# Reading a minibinder interface on phage lambda protein D

The binder covered a surface of bacteriophage lambda head decoration protein D assembled from strands, loops and short helices. That surface offered histidines, an isoleucine, a tryptophan and exposed glycines, along with several charged side chains. The binder, a 69-residue minibinder, approached it with two helices and a loop. All structures and binding effects described here were computed, and none was measured.

Target sequence: MATYHEPINLQDLLLHEIHPPWSRDKKPLLEGNVCVMGEVFSLVDGKYRPFDPAGAGDAGIAHSVSTEAVDATDEDKPVVATARGAMLDVDQLVWPDGITEVQKAAALVQLDARGIKTVTTLS

Starting binder sequence: QARREERRRERELWLWLMELIPELERAAARIERGDDDAEGSFWDREDIEAFMKHRDYLRQRFERYRRLQ

The two are predicted to dock like this:
Amino acid sequence: MATYHEPINLQDLLLHEIHPPWSRDKKPLLEGNVCVMGEVFSLVDGKYRPFDPAGAGDAGIAHSVSTEAVDATDEDKPVVATARGAMLDVDQLVWPDGITEVQKAAALVQLDARGIKTVTTLS
Amino acid sequence: QARREERRRERELWLWLMELIPELERAAARIERGDDDAEGSFWDREDIEAFMKHRDYLRQRFERYRRLQ
């Protein structure tokens, strides 16, 4: 038996979406990267990569959120991400090491502008 | 309780989309005319083309949602 992927249920991350064929994009994950479900991506030259809050240009803009785990260590690999019209559990997002709360807040505003809404645990 | 929150999330997304449909339609018309101007939008050309591909479905769902409100 192969080891299962970490048990992340997409329904725990993706609480609602308007229309999956429209709400989701499929793009290459840039070679050299490994992502997990909930990973926040930037989009640079048509390829996803982990969001870099200190990044220049598009690399520093939170664009989409991965719906799956993908290992692109040795080559670009397709990955499906939530790109618009969705509501996500903010506690399921995966952020780069060392990100500050101010940087997270800025990234959430960027996602919100694209219609990727997040739910806080303030109830 | 959880059901009320789920309905609120759905409503929020649809209200967001309803506010954007006129902007997306105007951007689509510019592309259809051959203009390259994507002025003032967080939406790039690829996002607008995705809307154009699904516009009939989104319009139909929007109209059904509006009638039920």
């Amino acid at each position: 038996m192969a080891t299962y992927h970490e048990p992340i249920n997409l329904q725990d991350l993706l609480l609602h979406e308007i229309h999956p064929p429209w709400s989701r994009d499929k793009k290459p994950l840039l070679e050299g990267n490994v992502c997990v479900m909930g990973e926040v991506f930037s989009l640079v030259d048509g390829k996803y990569r982990p969001f870099d809050p200190a990044g220049a240009g598009d690399a520093g803009i939170a664009h989409s959120v991965s719906t799956e785990a993908v290992d692109a260590t040795d080559e670009d690999k397709p990955v499906v991400a939530t790109a618009r019209g969705a509501m996500l559990d903010v506690d399921q997002l995966v952020w780069p090491d060392g990100i500050t709360e101010v940087q997270k807040a800025a990234a959430l505003v960027q996602l919100d502008a694209r219609g990727i809404k997040t739910v806080t645990t303030l109830s | 309780q959880a059901r009320r929150e789920e309905r609120r999330r759905e409503r929020e997304l649809w209200l967001w989309l309803m506010e954007l449909i006129p902007e997306l339609e105007r951007a689509a018309a510019r592309i259809e005319r051959g203009d390259d101007d994507a002025e003032g939008s967080f939406w790039d050309r690829e996002d607008i083309e995705a809307f154009m591909k699904h516009r009939d479905y989104l319009r139909q769902r929007f109209e059904r949602y509006r009638r039920l409100q």

Each mutant was made from the working design, the best one up to that point, and compared with it. Residues belong to the binder unless identified as the target's.

## 1. L17M

L17M was predicted to be tolerated. In the first helix, leucine had rested against target I18 and W22, and methionine reached the same residues, although neighbouring W16 lost some contacts. A flexible hydrophobic side chain of similar size apparently served equally well. With no gain, the starting sequence remained the working design.

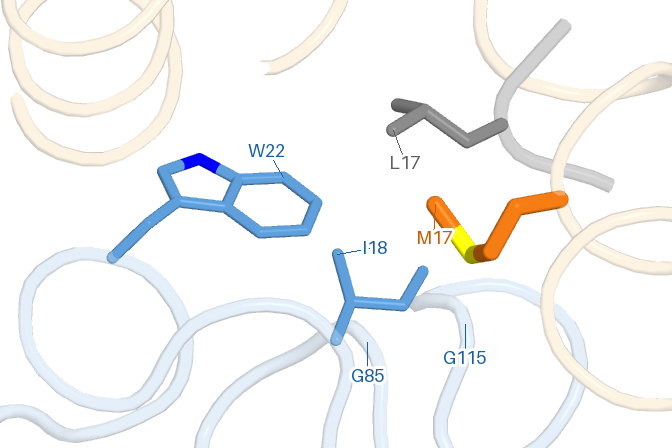
L17M beside target I18, W22, G85 and G115, with the old side chain gray, the new one orange and the target's residues blue. These views use one predicted model apiece and draw its polar contacts as dashes; the text counts only contacts that most of the models share.

## 2. F42I+H54Y

F42I+H54Y left predicted binding about the same. Isoleucine preserved the loop's contact with target A113. In the second helix, tyrosine lay against target H19, P21 and W22 as histidine had, but without the hydrogen bond to the backbone of target P21. That bond seemed dispensable in this pairing. Neither replacement was kept.

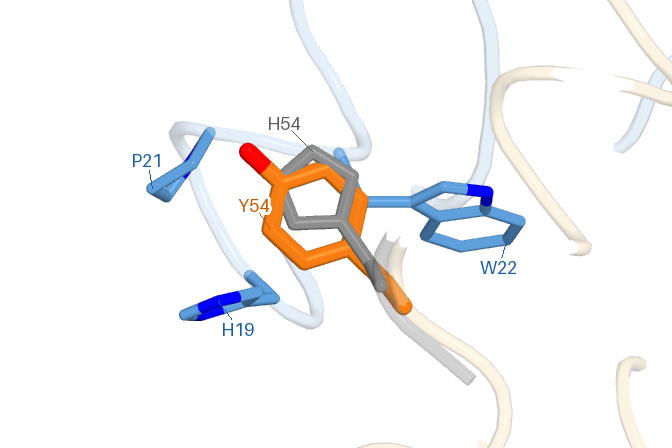
H54Y with target H19, P21 and W22.

## 3. E5R+W43F

The prediction for E5R+W43F was neutral. Position 5, in the first helix, had no lasting contact with the target with either charge. In the loop, phenylalanine met target R114, which tryptophan had not steadily reached, but the mutant gained nothing overall and was set aside.

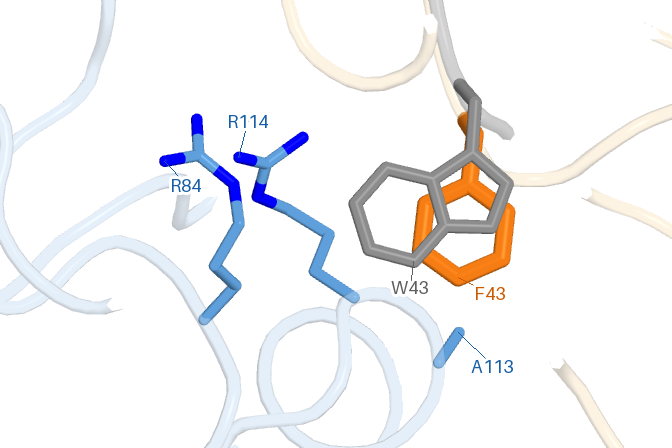
W43F near target R84, A113 and R114.

## 4. F51M

F51M was predicted to be damaging. Both side chains only grazed target W22 from the second helix, so direct contact explained little. However, W16 lost touch with target I18, W22 and G85. The phenylalanine may have supported the binder's own structure, though similar W16 losses had been harmless in mutant 1. F51 stayed.

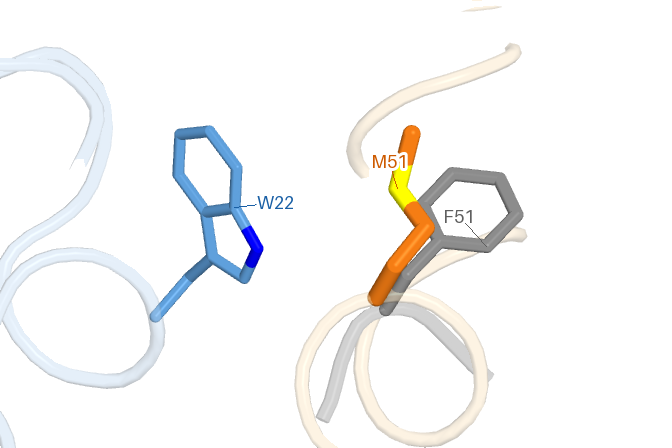
F51M next to target W22.

## 5. L13H+L17R

For L13H+L17R, the predicted effect was damaging. L13 had nestled among target H16, I18, G85, A86 and M87, with L17 a helical turn away against target I18 and W22. The mutant could not be placed reliably on the target. Burying polar or charged groups in this largely nonpolar patch was probably costly, but the replacements could not be judged separately. Both leucines were retained.

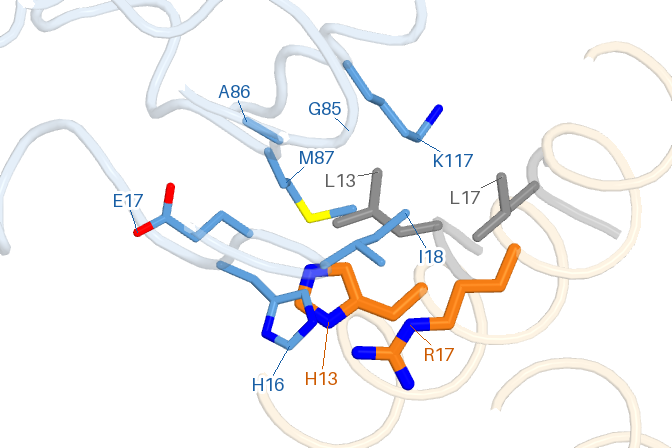
L13H+L17R with target H16, E17, I18, G85, A86, M87 and K117.

## 6. W16L

W16L was predicted to be strongly advantageous. Tryptophan had spread from the first helix across target I18, W22, G85, R114, G115 and K117. Leucine covered a smaller area, at target D112, G115 and K117. Meanwhile R9 reached target H16, L17 reached target G85 and W43 reached target R114.

Removing the bulky ring may have let the helix settle more comfortably, a reminder that a wide footprint need not mean a good fit. This mutant became the working design.

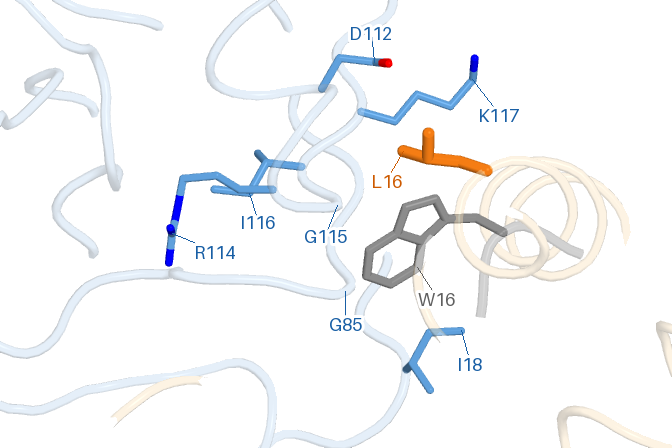
W16L among target I18, G85, D112, R114, G115, I116 and K117.

## 7. L17K

L17K was strongly damaging in the prediction. Leucine had contacted target I18, W22 and G85, whereas lysine held only target I18. The binder shifted, and L13 came away from target G85 and A86. Since methionine had been tolerated, the likely problem was lysine's charge, which is expensive to remove from water. The replacement was discarded.

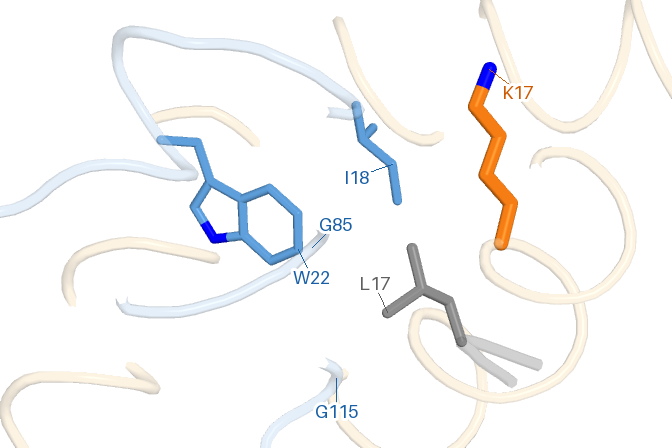
L17K with target I18, W22, G85 and G115.

## 8. E10Q

A damaging effect was predicted for E10Q. Glutamine, like glutamate, lay against target H16 from the first helix. R9 lost its contact with that histidine, while R61 gained a hydrogen bond to the backbone of target I18. Because the two side chains have nearly the same shape, the result suggested that the carboxylate mattered. E10 was kept.

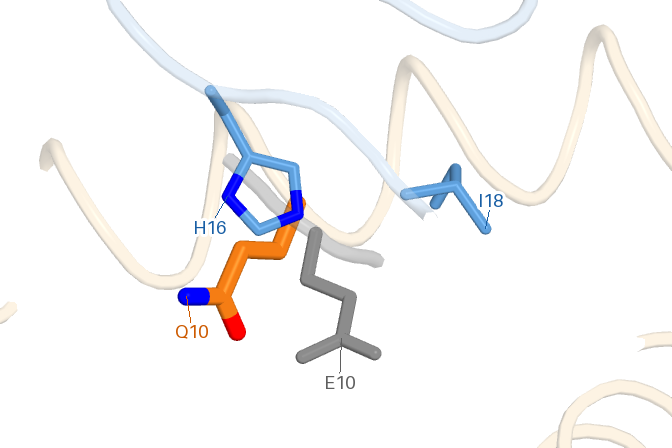
E10Q beside target H16 and I18.

## 9. L20I+I48V

L20I+I48V was predicted to be advantageous. At position 20 in the first helix, contact moved from target R114 to target A113. Position 48, in the second helix, had no sustained target contact before or after. Isoleucine's branching may have suited the surface, or valine may have improved the binder's internal packing; the mutant did not distinguish these possibilities. Both replacements entered the working design.

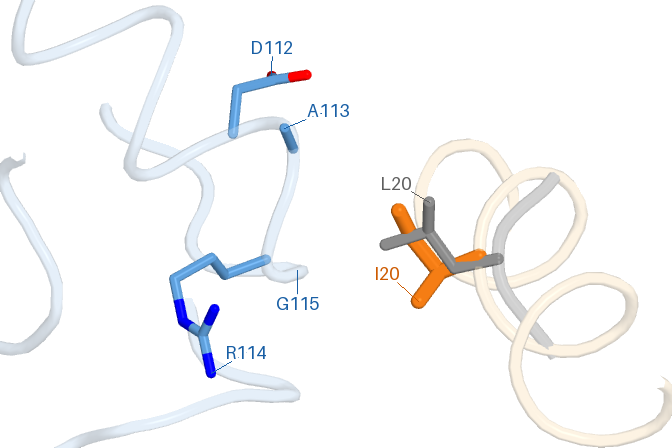
L20I against target D112, A113, R114 and G115.

## 10. W43F+D47E

W43F+D47E also came out as advantageous in the prediction. Tryptophan had leaned on target R114, while phenylalanine only brushed target A113 and R114. In the second helix, glutamate preserved aspartate's salt bridges with target R84 and R114, and likewise sat near the negative charge of target D25. L16 gained contact with target I116.

The longer acid may have reached the arginines with better geometry. W43F had been part of neutral mutant 3, but in another background, so the credit remained shared. Both were carried forward.

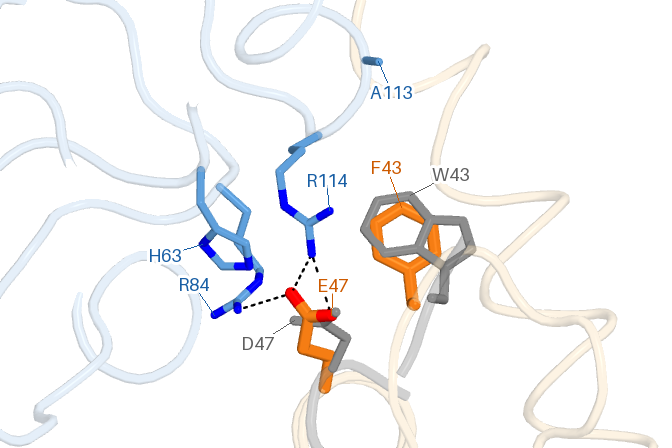
W43F+D47E with target H63, R84, A113 and R114.

## 11. E47Q

E47Q was predicted to be severely damaging. Glutamine hydrogen-bonded to target R114 and its backbone, but the salt bridges with target R84 and R114 disappeared. L16 also lost target I116, and F42 lost target R114. Attraction to the arginines evidently outweighed any repulsion from target D25, and neutral hydrogen bonds seemed a poor substitute. E47 stayed.

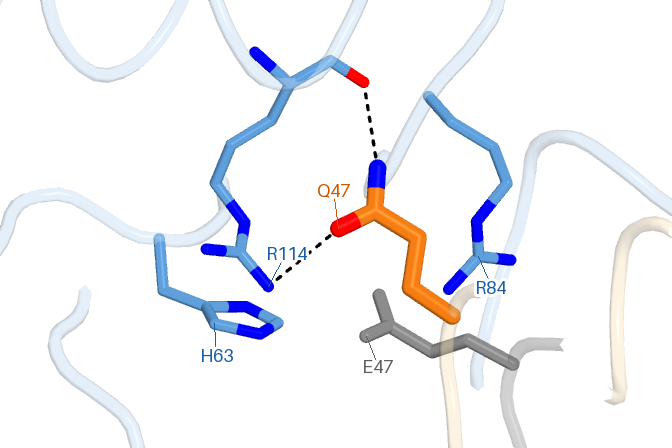
E47Q near target H63, R84 and R114.

## 12. E10I+Y57L

Predicted binding suffered heavy damage from E10I+Y57L. In the working design, E10 now hydrogen-bonded to target H16; isoleucine touched that residue but could not form the bond. R9 lost its hydrogen bond to the backbone of target L15. In the second helix, leucine maintained tyrosine's contact with target H19. Losing the acid fitted the lesson of E10Q, although Y57L may have contributed. Neither was adopted.

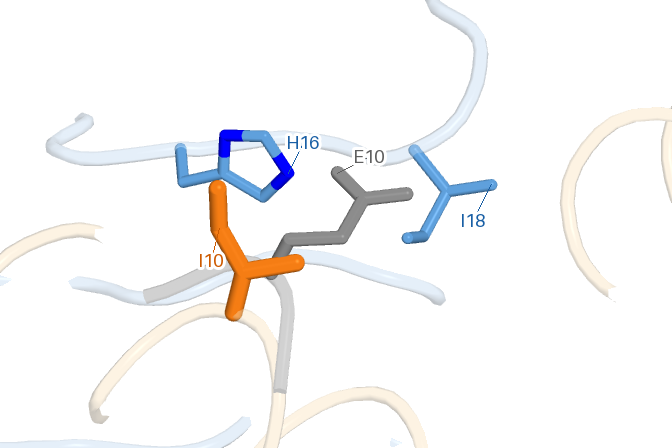
E10I with target H16 and I18.

## 13. E10D+I20W

E10D+I20W was predicted to be very damaging. Aspartate preserved the hydrogen bond to target H16, and tryptophan added target G115 to isoleucine's contacts with target A113 and R114. Yet L16 lost target I116, L17 lost target G85 and F42 lost target A113. The large ring may have pushed its neighbours away, though the shorter acid could not be cleared of blame. The working design was unchanged.

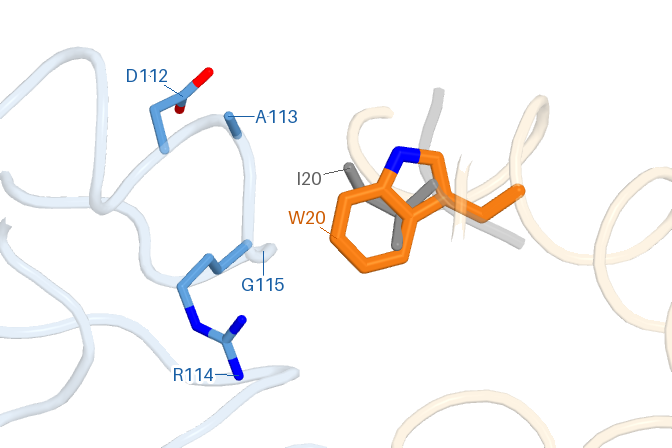
I20W against target D112, A113, R114 and G115.

## 14. L17H+H54Y

The predicted effect of L17H+H54Y was strongly damaging. L17 had contacted target I18, W22 and G85, while H54 had lain against target H19, P21 and W22 and hydrogen-bonded to the first of them. No dependable binding arrangement emerged for the mutant. H54Y had been tolerated in an earlier pairing, making polar histidine at 17 the likelier, though unproven, cause. The pair was dropped.

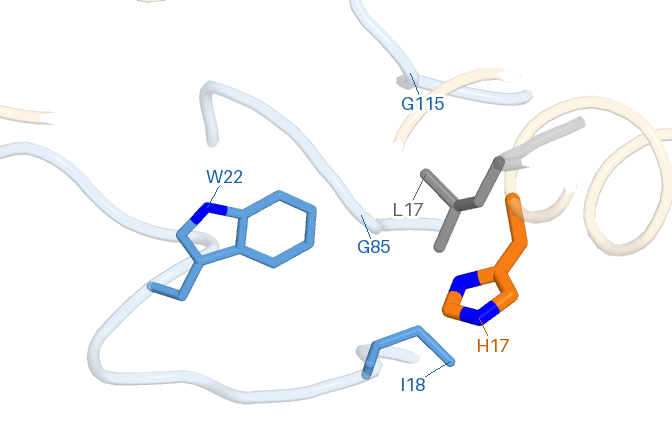
L17H, with the mutant laid onto the earlier design's pose, beside target I18, W22, G85 and G115.

## 15. L17S+Y57F

L17S+Y57F was predicted to be highly damaging. Serine lost target W22 and scarcely reached target I18 and G85, whereas phenylalanine kept position 57 against target H19. The hydrogen bonds from R9 and E10 also vanished. A small polar residue probably left the hydrophobic site underfilled, although the missing tyrosine hydroxyl was not tested alone. Neither replacement was retained.

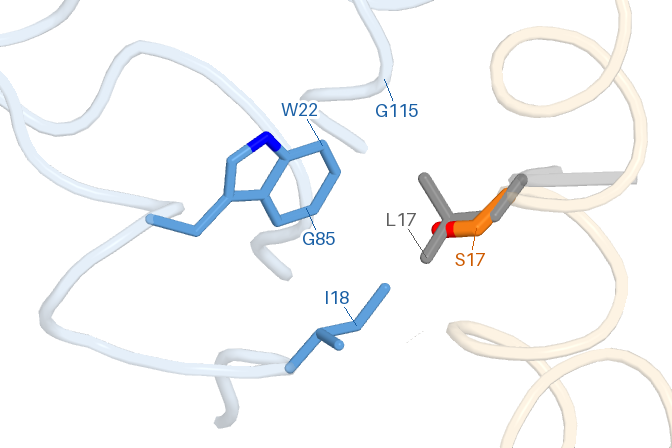
L17S with target I18, W22, G85 and G115.

## 16. L17F+F42P

Strong damage was predicted for L17F+F42P. Phenylalanine at 17 kept target I18 and W22 but lost target G85. Proline made only a glancing contact with target R114, where F42 had covered both target A113 and R114. R9 and E10 again lost their hydrogen bonds. An oversized ring, a reshaped loop or both could have been responsible, and the mutant was set aside.

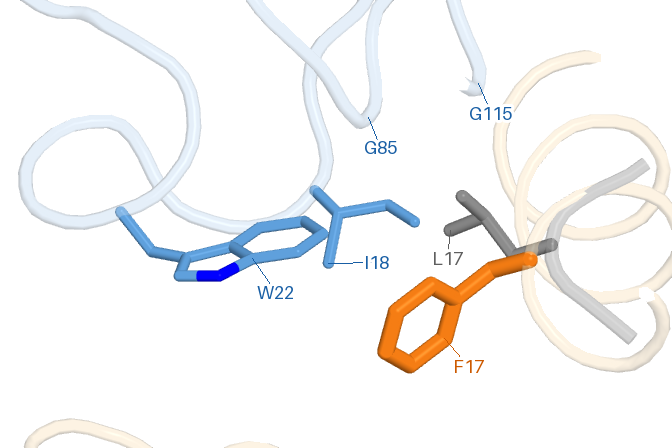
L17F beside target I18, W22, G85 and G115.

## 17. R9A+L58I

R9A+L58I was predicted to be severely damaging. From the first helix, arginine had contacted target L15, H16 and M87 and hydrogen-bonded to the backbone of target L15. Alanine reached only target M87, and E10 lost its bond to target H16. Isoleucine at 58, in the second helix, still met target W22. The visible losses pointed to R9A without isolating it. Both original residues stayed.

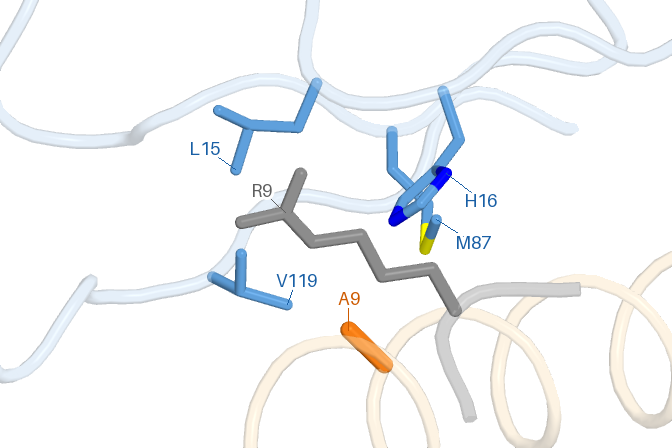
R9A with target L15, H16, M87 and V119.

## 18. E6K

E6K was tolerated, with little predicted change. Near the start of the first helix, both glutamate and lysine touched target H16. The sign of the charge appeared to matter little here, and the replacement was not adopted.

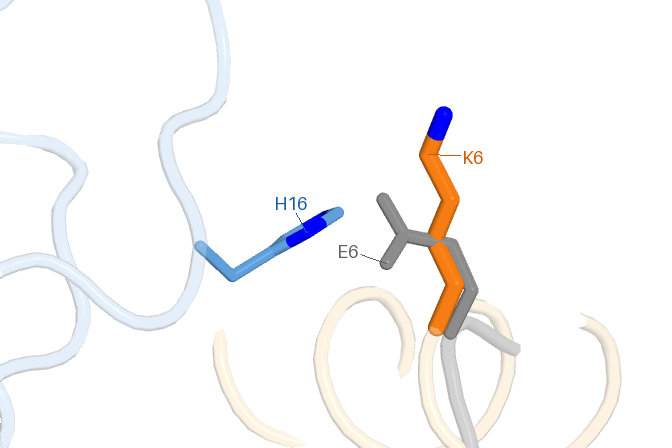
E6K next to target H16.

## The resulting design

The best design overall was mutant 10, carrying W16L+L20I+W43F+D47E+I48V. It was predicted to bind far better than the starting design, and its interface was modelled with confidence.

Final binder sequence: QARREERRRERELWLLLMEIIPELERAAARIERGDDDAEGSFFDREEVEAFMKHRDYLRQRFERYRRLQ

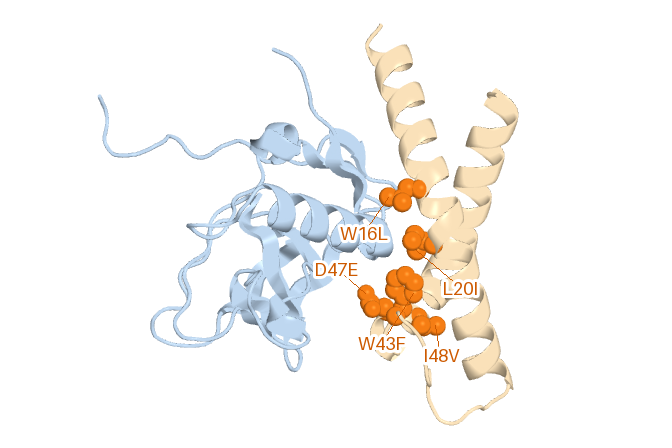
The whole final complex, with the target pale blue, the binder pale orange and the side chains that differ from the start as orange spheres.

## What this target wants from a binder

The predictions favored medium-sized hydrophobic side chains along the first helix: L13 and L17 over target I18 and G85, and L16 and I20 against the target stretch from D112 to K117. Leucine was much preferred to tryptophan at 16. Position 17 accepted methionine, but every mutant with a charged, polar or aromatic residue there fared worse, although only lysine was tested alone.

Around this core, the predictions favored an acid at 47 facing target R84 and R114, glutamate at 10 beside target H16 and, less certainly, arginine at 9 reaching the backbone of target L15. F42 covered target A113 and R114, E46 paired with target K27, and H54, Y57, L58 and R61 lined the target stretch from I18 to W22. Phenylalanine at 51 was worth keeping despite its slight contact, while positions 5 and 6 tolerated charge reversal.

The changes to avoid, on these predictions, were neutralizing the acids at 10 and 47, placing charge in the hydrophobic patch, and crowding the first helix with large rings.